Designing a minibinder against a winged helix-turn-helix regulator

The target is a winged helix-turn-helix transcriptional regulator from Actinomycetota, or possibly one domain of it. Its site includes the stretch from Asn103 to Val113, which is mostly helical, strand residues Asn90 to Glu92, a turn at Gly87, and the acidic Asp27 and Glu30.

Target sequence: MTKTLQMKCECDTEVPCCTAVNTEPIDPVEAASEAQAFGALGDPYRVAIVHLLAATGEPVCVVDVERHLPISQSTVSYHLKTLLEAGLVNRERRGRWSYYSLNPLRFEYLARVAGGYRQRAIAMN

Starting binder, a helical protein of 63 residues: QSFRELAEKAIEMATSRSEYENDFRSVIVMYRLAVRQGGSEEEIEELKEVLEKLKEKIKEAEQ

Here is the predicted structure of the unmutated complex.
Amino acid sequence: MTKTLQMKCECDTEVPCCTAVNTEPIDPVEAASEAQAFGALGDPYRVAIVHLLAATGEPVCVVDVERHLPISQSTVSYHLKTLLEAGLVNRERRGRWSYYSLNPLRFEYLARVAGGYRQRAIAMN
Amino acid sequence: QSFRELAEKAIEMATSRSEYENDFRSVIVMYRLAVRQGGSEEEIEELKEVLEKLKEKIKEAEQ
């Protein structure tokens, strides 16, 4: 009848005591790569560019991207550079112009990373 | 099947060394995830094949 409900931990009683975390942290290099890829989608205009490229189904010139968005060409170029550096788009030069298309492998990567977290969340139940 | 087609498309669409390197980084993580999660031997071999092809593309682009 003298069972104690208190956990052996040094945390403040008003803050939930930490469970012992027995898993190794993610590799910092991998965490940065994931953050870059997901972070590149963390802007409404970059999402709009991705949607446009997906809907078109073929490479799109920066001029055509600008015509479909209410932002300047310099702003479009900046967003495309961000997407390119994150690996979400490919760029091909055709003469003086650059053409952009979605990179399906990078999106598959994001889907599998997110799917892995989803699976672990499901397993808790 | 579906991943092999997706990888073939992505490799065809890439035109620079940095794009092949980005693809390689993506697939290496997918490979590590598959191994950690107990993926099938077929899935793991498919990922290895794509990694080898990307290594070849990176080498060709360096020249």

All structures and effects described here come from a prediction model rather than measurement, and real binding may differ. Each round makes substitutions in the binder and is compared with the working design, the best version so far.

Round 1. After A7L, affinity for the target is predicted to be lower. Ala7, in the binder's first helix, only grazes target Leu105, and with leucine there the model cannot place the binder reliably. The larger side chain may lack room. Alanine stays.

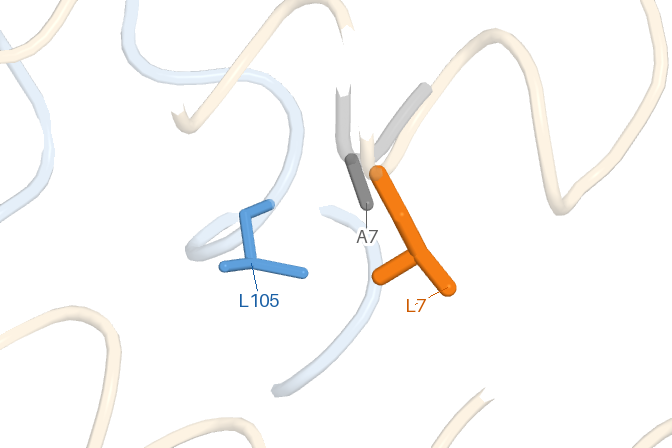
A7L beside target Leu105, with the old side chain gray, the new one orange and the target blue. Dashes in these pictures mark polar contacts in a single prediction; the text follows the consensus of the predictions, so the two can differ.

Round 2. With M13Q, the modelled complex holds about as well as before. Binder Met13 rests against target Pro104, whereas glutamine merely brushes Pro104, Asn90, Ser101 and Leu102. Binder Thr15 also loses touch with target Glu92. These contacts seem to matter little, but nothing is gained, so methionine stays.

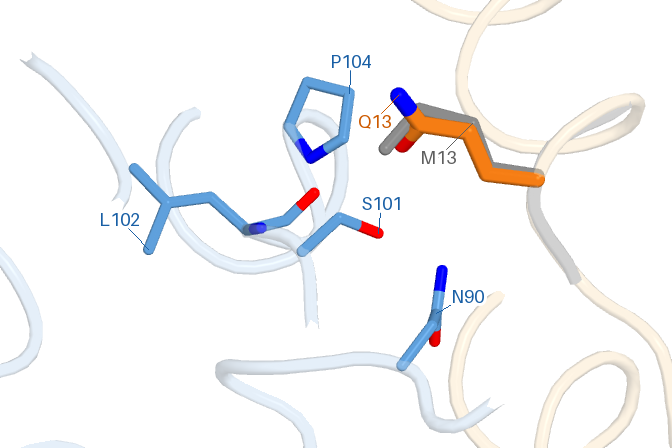
M13Q with target Asn90, Ser101, Leu102 and Pro104.

Round 3. The predicted change in binding for F3N is a decrease. Binder Phe3 covers target Leu105 and Glu108; asparagine trades this for a hydrogen bond to target Arg112. Further along the first helix, Leu6 and Ala10 lose contacts while Lys9 and Met13 gain some. The polar bond probably cannot repay the lost nonpolar packing, and Phe3 is kept.

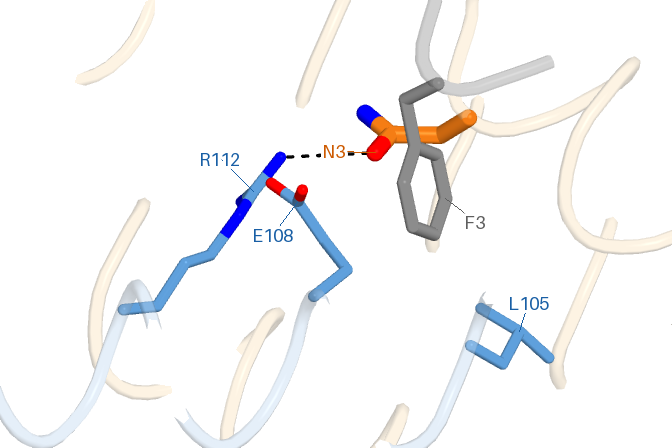
F3N with target Leu105, Glu108 and Arg112.

Round 4. After N22M and S26T, both in the second helix, predicted affinity is higher. Asn22 only skims target Leu84 and Gly87, but methionine settles against Gly87 and Arg106. Threonine preserves serine's hydrogen bond to target Arg106 and contact with Tyr109, and adds packing against Arg106. Binder Arg32 and Arg36 also form salt bridges to target Asp27 and Glu30, respectively. Added nonpolar surface around Arg106 plausibly helps, though neither substitution can be credited alone. Both enter the working design.

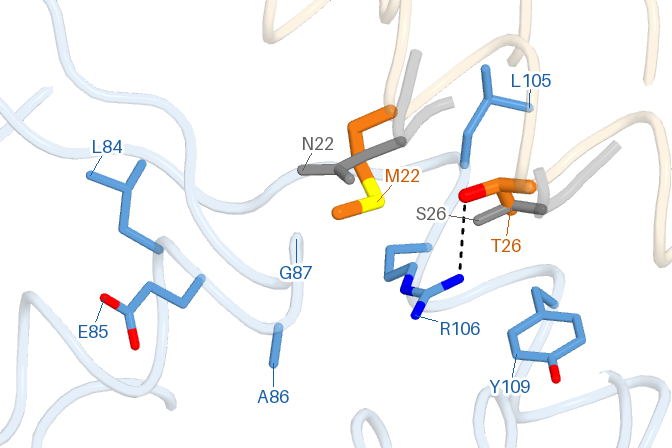
N22M and S26T with target Leu84, Gly87, Arg106 and Tyr109.

Round 5. Owing to D23S, the complex is expected to weaken. Binder Asp23 hydrogen-bonds to target Asn103 and lies against Leu105. Serine hardly reaches either, and a salt bridge from binder Arg32 to target Glu30 is lost too. Serine is probably too short, and Asp23 remains.

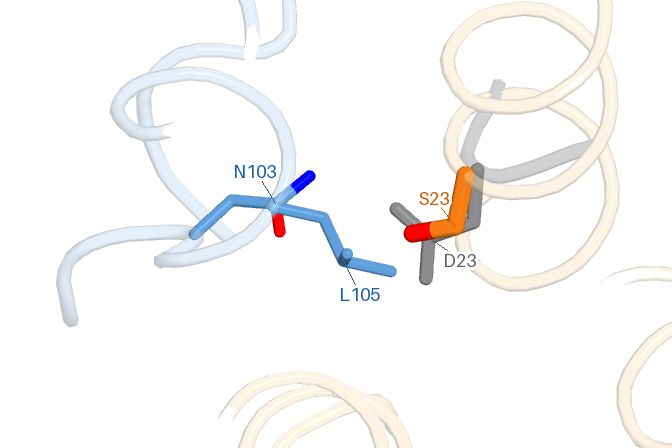
D23S with target Asn103 and Leu105.

Round 6. For M22D with E43A, the computed change in binding is a large decrease. Aspartate gives up methionine's hold on target Gly87 and Arg106, despite a charge that might seem to suit arginine. Alanine, in the third helix, removes Glu43's salt bridge to target Arg112. New contacts from binder Thr26, Arg32 and Arg36 do not compensate. Either loss could be responsible, and the pair is dropped.

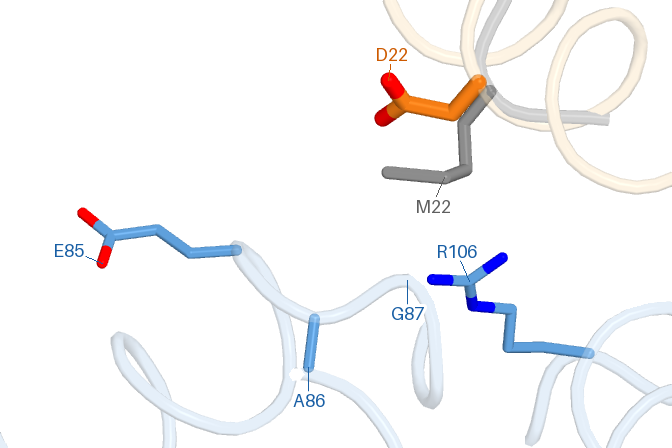
M22D with target Glu85, Ala86, Gly87 and Arg106.

Round 7. After E19P and R36A, predicted affinity is much lower. Binder Glu19 lies against target Asn90 and hydrogen-bonds to the backbone of Arg91, while binder Arg36 pairs with target Glu30. The variant has no dependable modelled position. Neither new side chain can make those bonds, and proline may also distort the second helix. Neither is kept.

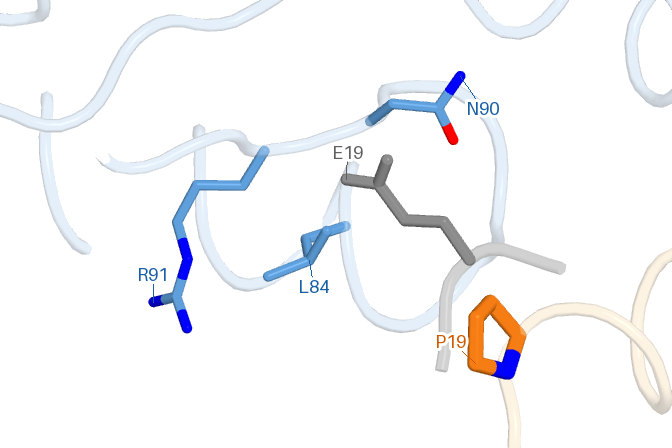
E19P with target Leu84, Asn90 and Arg91.

Round 8. Owing to A7K, the complex is predicted to weaken greatly. The light touch of Ala7 on target Leu105 again gives way to an uncertain placement. Since both greasy leucine and charged lysine fare worse, size is the likely shared problem. Ala7 stays.

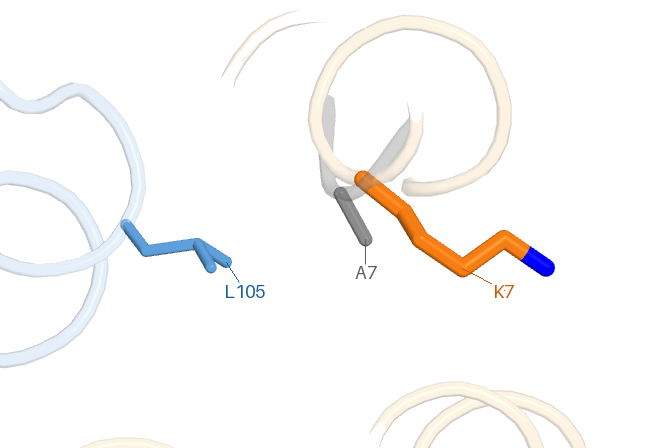
A7K beside target Leu105.

Round 9. The expected effect of M13N with D23L is a large drop in binding. The model finds no convincing arrangement to replace Met13 against target Pro104 and Asp23 against Asn103 and Leu105. Position 13 tolerates glutamine, so suspicion falls on leucine, which cannot hydrogen-bond to Asn103, although Asn13 may contribute. Both are discarded.

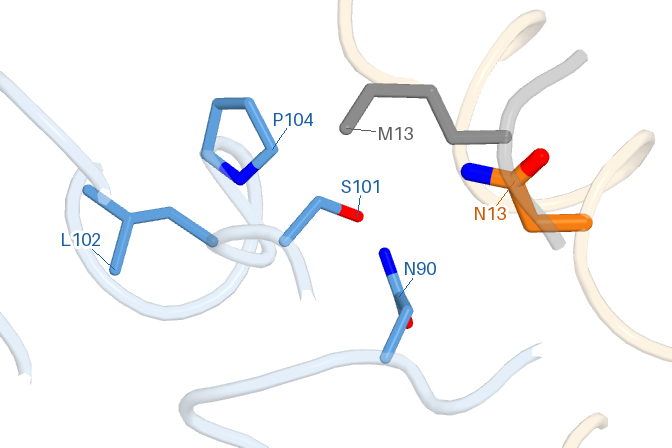
M13N with target Asn90, Ser101, Leu102 and Pro104.

Round 10. After D23N, predicted affinity rises. Like aspartate, asparagine hydrogen-bonds to target Asn103 and sits against Leu105, which binder Thr26 now contacts as well. The contacts at position 23 do not explain the gain; perhaps a neutral amide of the same reach is easier to bury beside a leucine. Asn23 joins the working design.

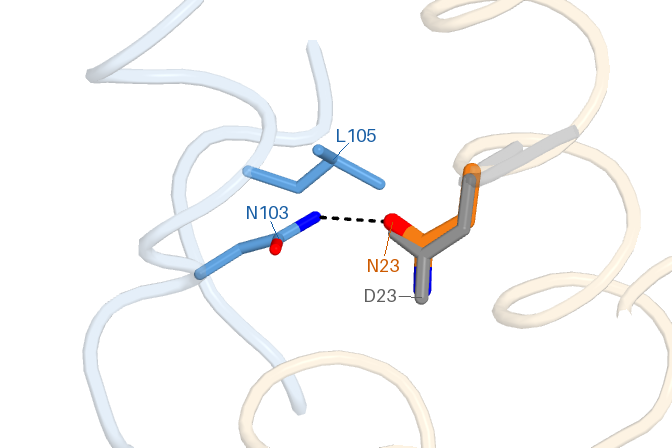
D23N with target Asn103 and Leu105.

Round 11. With N23L and K57E, the modelled complex weakens sharply. Its geometry becomes uncertain, and leucine cannot supply Asn23's bond to target Asn103. Lys57, in the binder's third helix, has no lasting target contact, so position 23 is the likelier cause, though reversing a charge could affect the binder itself. The working design is unchanged.

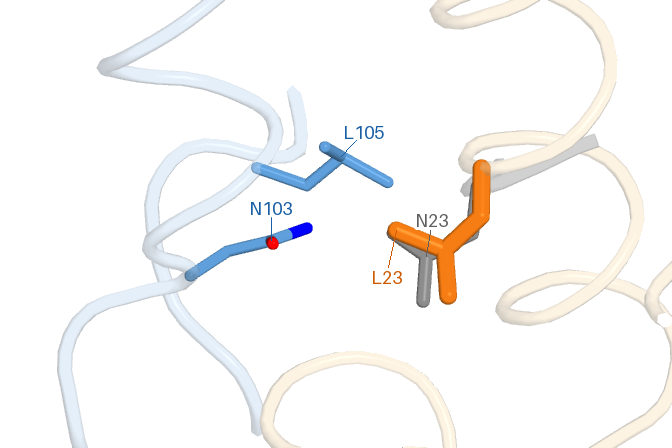
N23L with target Asn103 and Leu105.

Round 12. For N23R with R32N, the predicted change is a steep fall in binding. Binder Asn23 meets target Asn103 and Leu105, and binder Arg32 pairs with target Asp27 and leans on Glu30; once they are replaced, no trustworthy pose emerges. Arginine may be too long for position 23, and asparagine at 32 cannot form a salt bridge. Both are set aside.

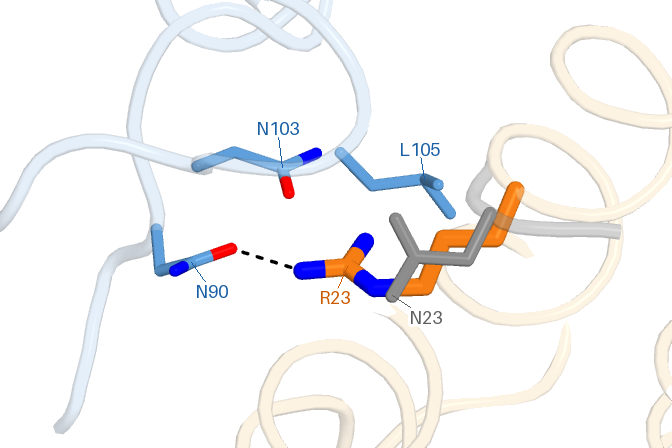
N23R with target Asn90, Asn103 and Leu105.

Round 13. After L6W, expected affinity is far lower. Leu6, in the first helix, nestles among target Pro104, Leu105 and Glu108. Tryptophan keeps only Pro104, and binder Thr26 loses Leu105. The bulky ring probably fits too poorly to let the surfaces close, so Leu6 stays.

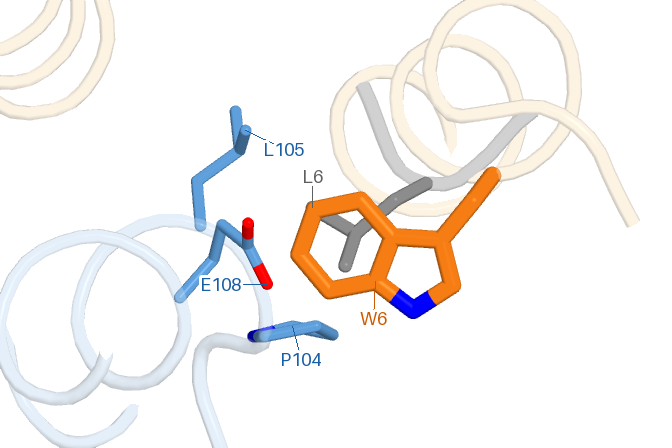
L6W with target Pro104, Leu105 and Glu108.

Round 14. Owing to V29L and L33M, both in the second helix, the complex is predicted to strengthen. Binder Val29 touches target Tyr109, and leucine extends to Glu30 as well. Methionine keeps Leu33's partners, target Arg112 and Val113, while binder Thr26 slips off Leu105. Longer nonpolar side chains may fill this end of the interface better, but their separate shares are unknown. Both are carried forward.

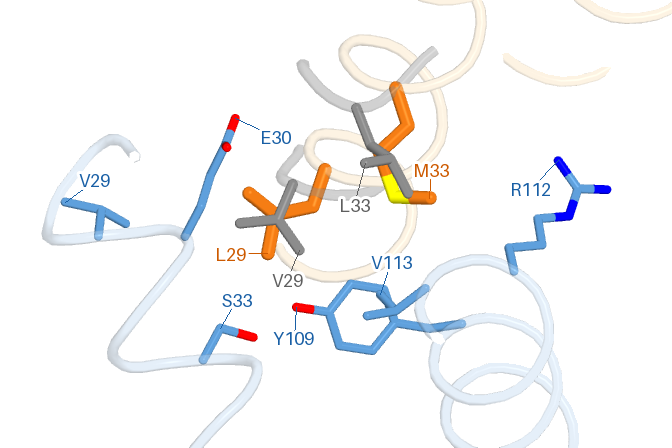
V29L and L33M with target Glu30, Tyr109, Arg112 and Val113.

Round 15. The computed effect of F3W with L29I is a decrease in binding. Binder Phe3 by now spans target Leu105, Glu108 and Arg112, but tryptophan only glances off Arg112, and binder Met30 loses target Glu108. Isoleucine retains leucine's contacts with target Glu30 and Tyr109. This points toward the larger ring without proving it, and neither substitution is adopted.

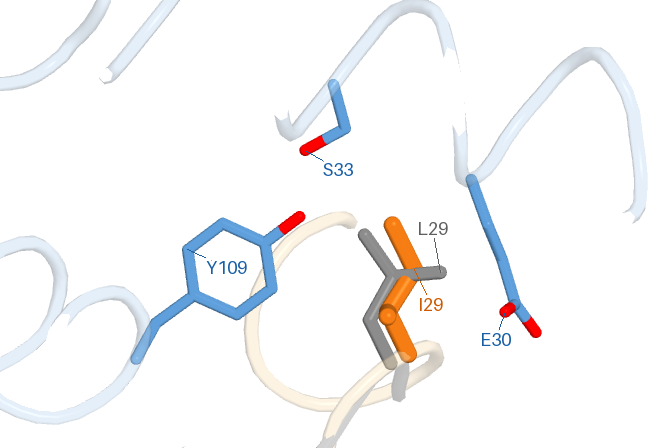
L29I with target Glu30, Ser33 and Tyr109.

Round 16. After L6Q and E43K, predicted affinity is much lower. Glutamine loses Leu6's contact with target Leu105 and scarcely meets Pro104 and Glu108. Lysine ends Glu43's salt bridge to target Arg112, whose positive charge it shares. Both losses plausibly matter, and the pair is rejected.

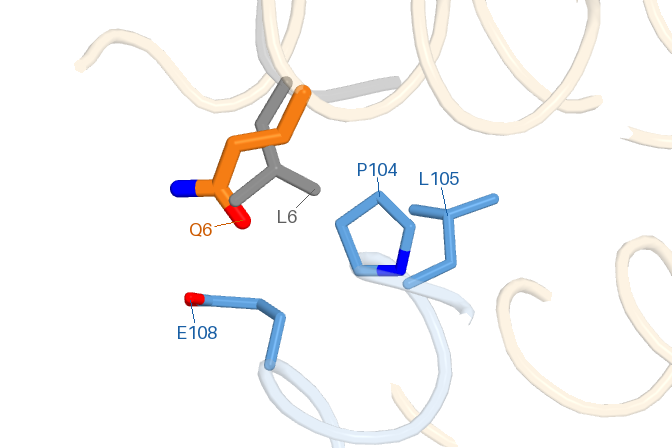
L6Q with target Pro104, Leu105 and Glu108.

The best design overall is that of round 14, carrying N22M, D23N, S26T, V29L and L33M. It is predicted to bind far better than the starting design, and its interface is modelled with confidence.

Final sequence: QSFRELAEKAIEMATSRSEYEMNFRTVILMYRMAVRQGGSEEEIEELKEVLEKLKEKIKEAEQ

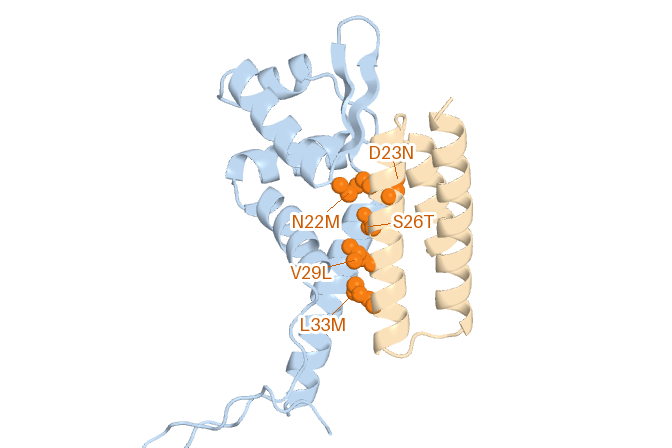
The final complex, with the target pale blue, the binder pale orange and side chains that differ from the start as orange spheres.

The predictions favor a closely fitted nonpolar cover over target Pro104 and Leu105, supplied by binder Phe3, Leu6, Ala10 and Val27, with a small alanine at position 7. Binder position 13 accepts methionine or glutamine. Along the second helix, they favor Met22 and Thr26 around target Arg106, and Leu29, Met30 and Met33 along the surface formed by target Tyr109, Arg112 and Val113.

Among the polar contacts, binder position 23 does best with asparagine, which is compact, neutral and able to bond to target Asn103. Binder Thr15 and Glu19 bond to the backbone of target Arg91. Binder Arg32 and Arg36 complement the target's acidic Asp27 and Glu30, and binder Glu43 pairs with target Arg112, although these charged binder residues are only ever changed alongside others.

The predictions argue against larger residues at binder position 7, asparagine at 3, tryptophan at 6 and serine at 23. Less certainly, since the evidence comes from paired substitutions, they discourage tryptophan at 3, glutamine at 6, proline at 19, aspartate at 22, leucine or arginine at 23, and removal of the salt bridges.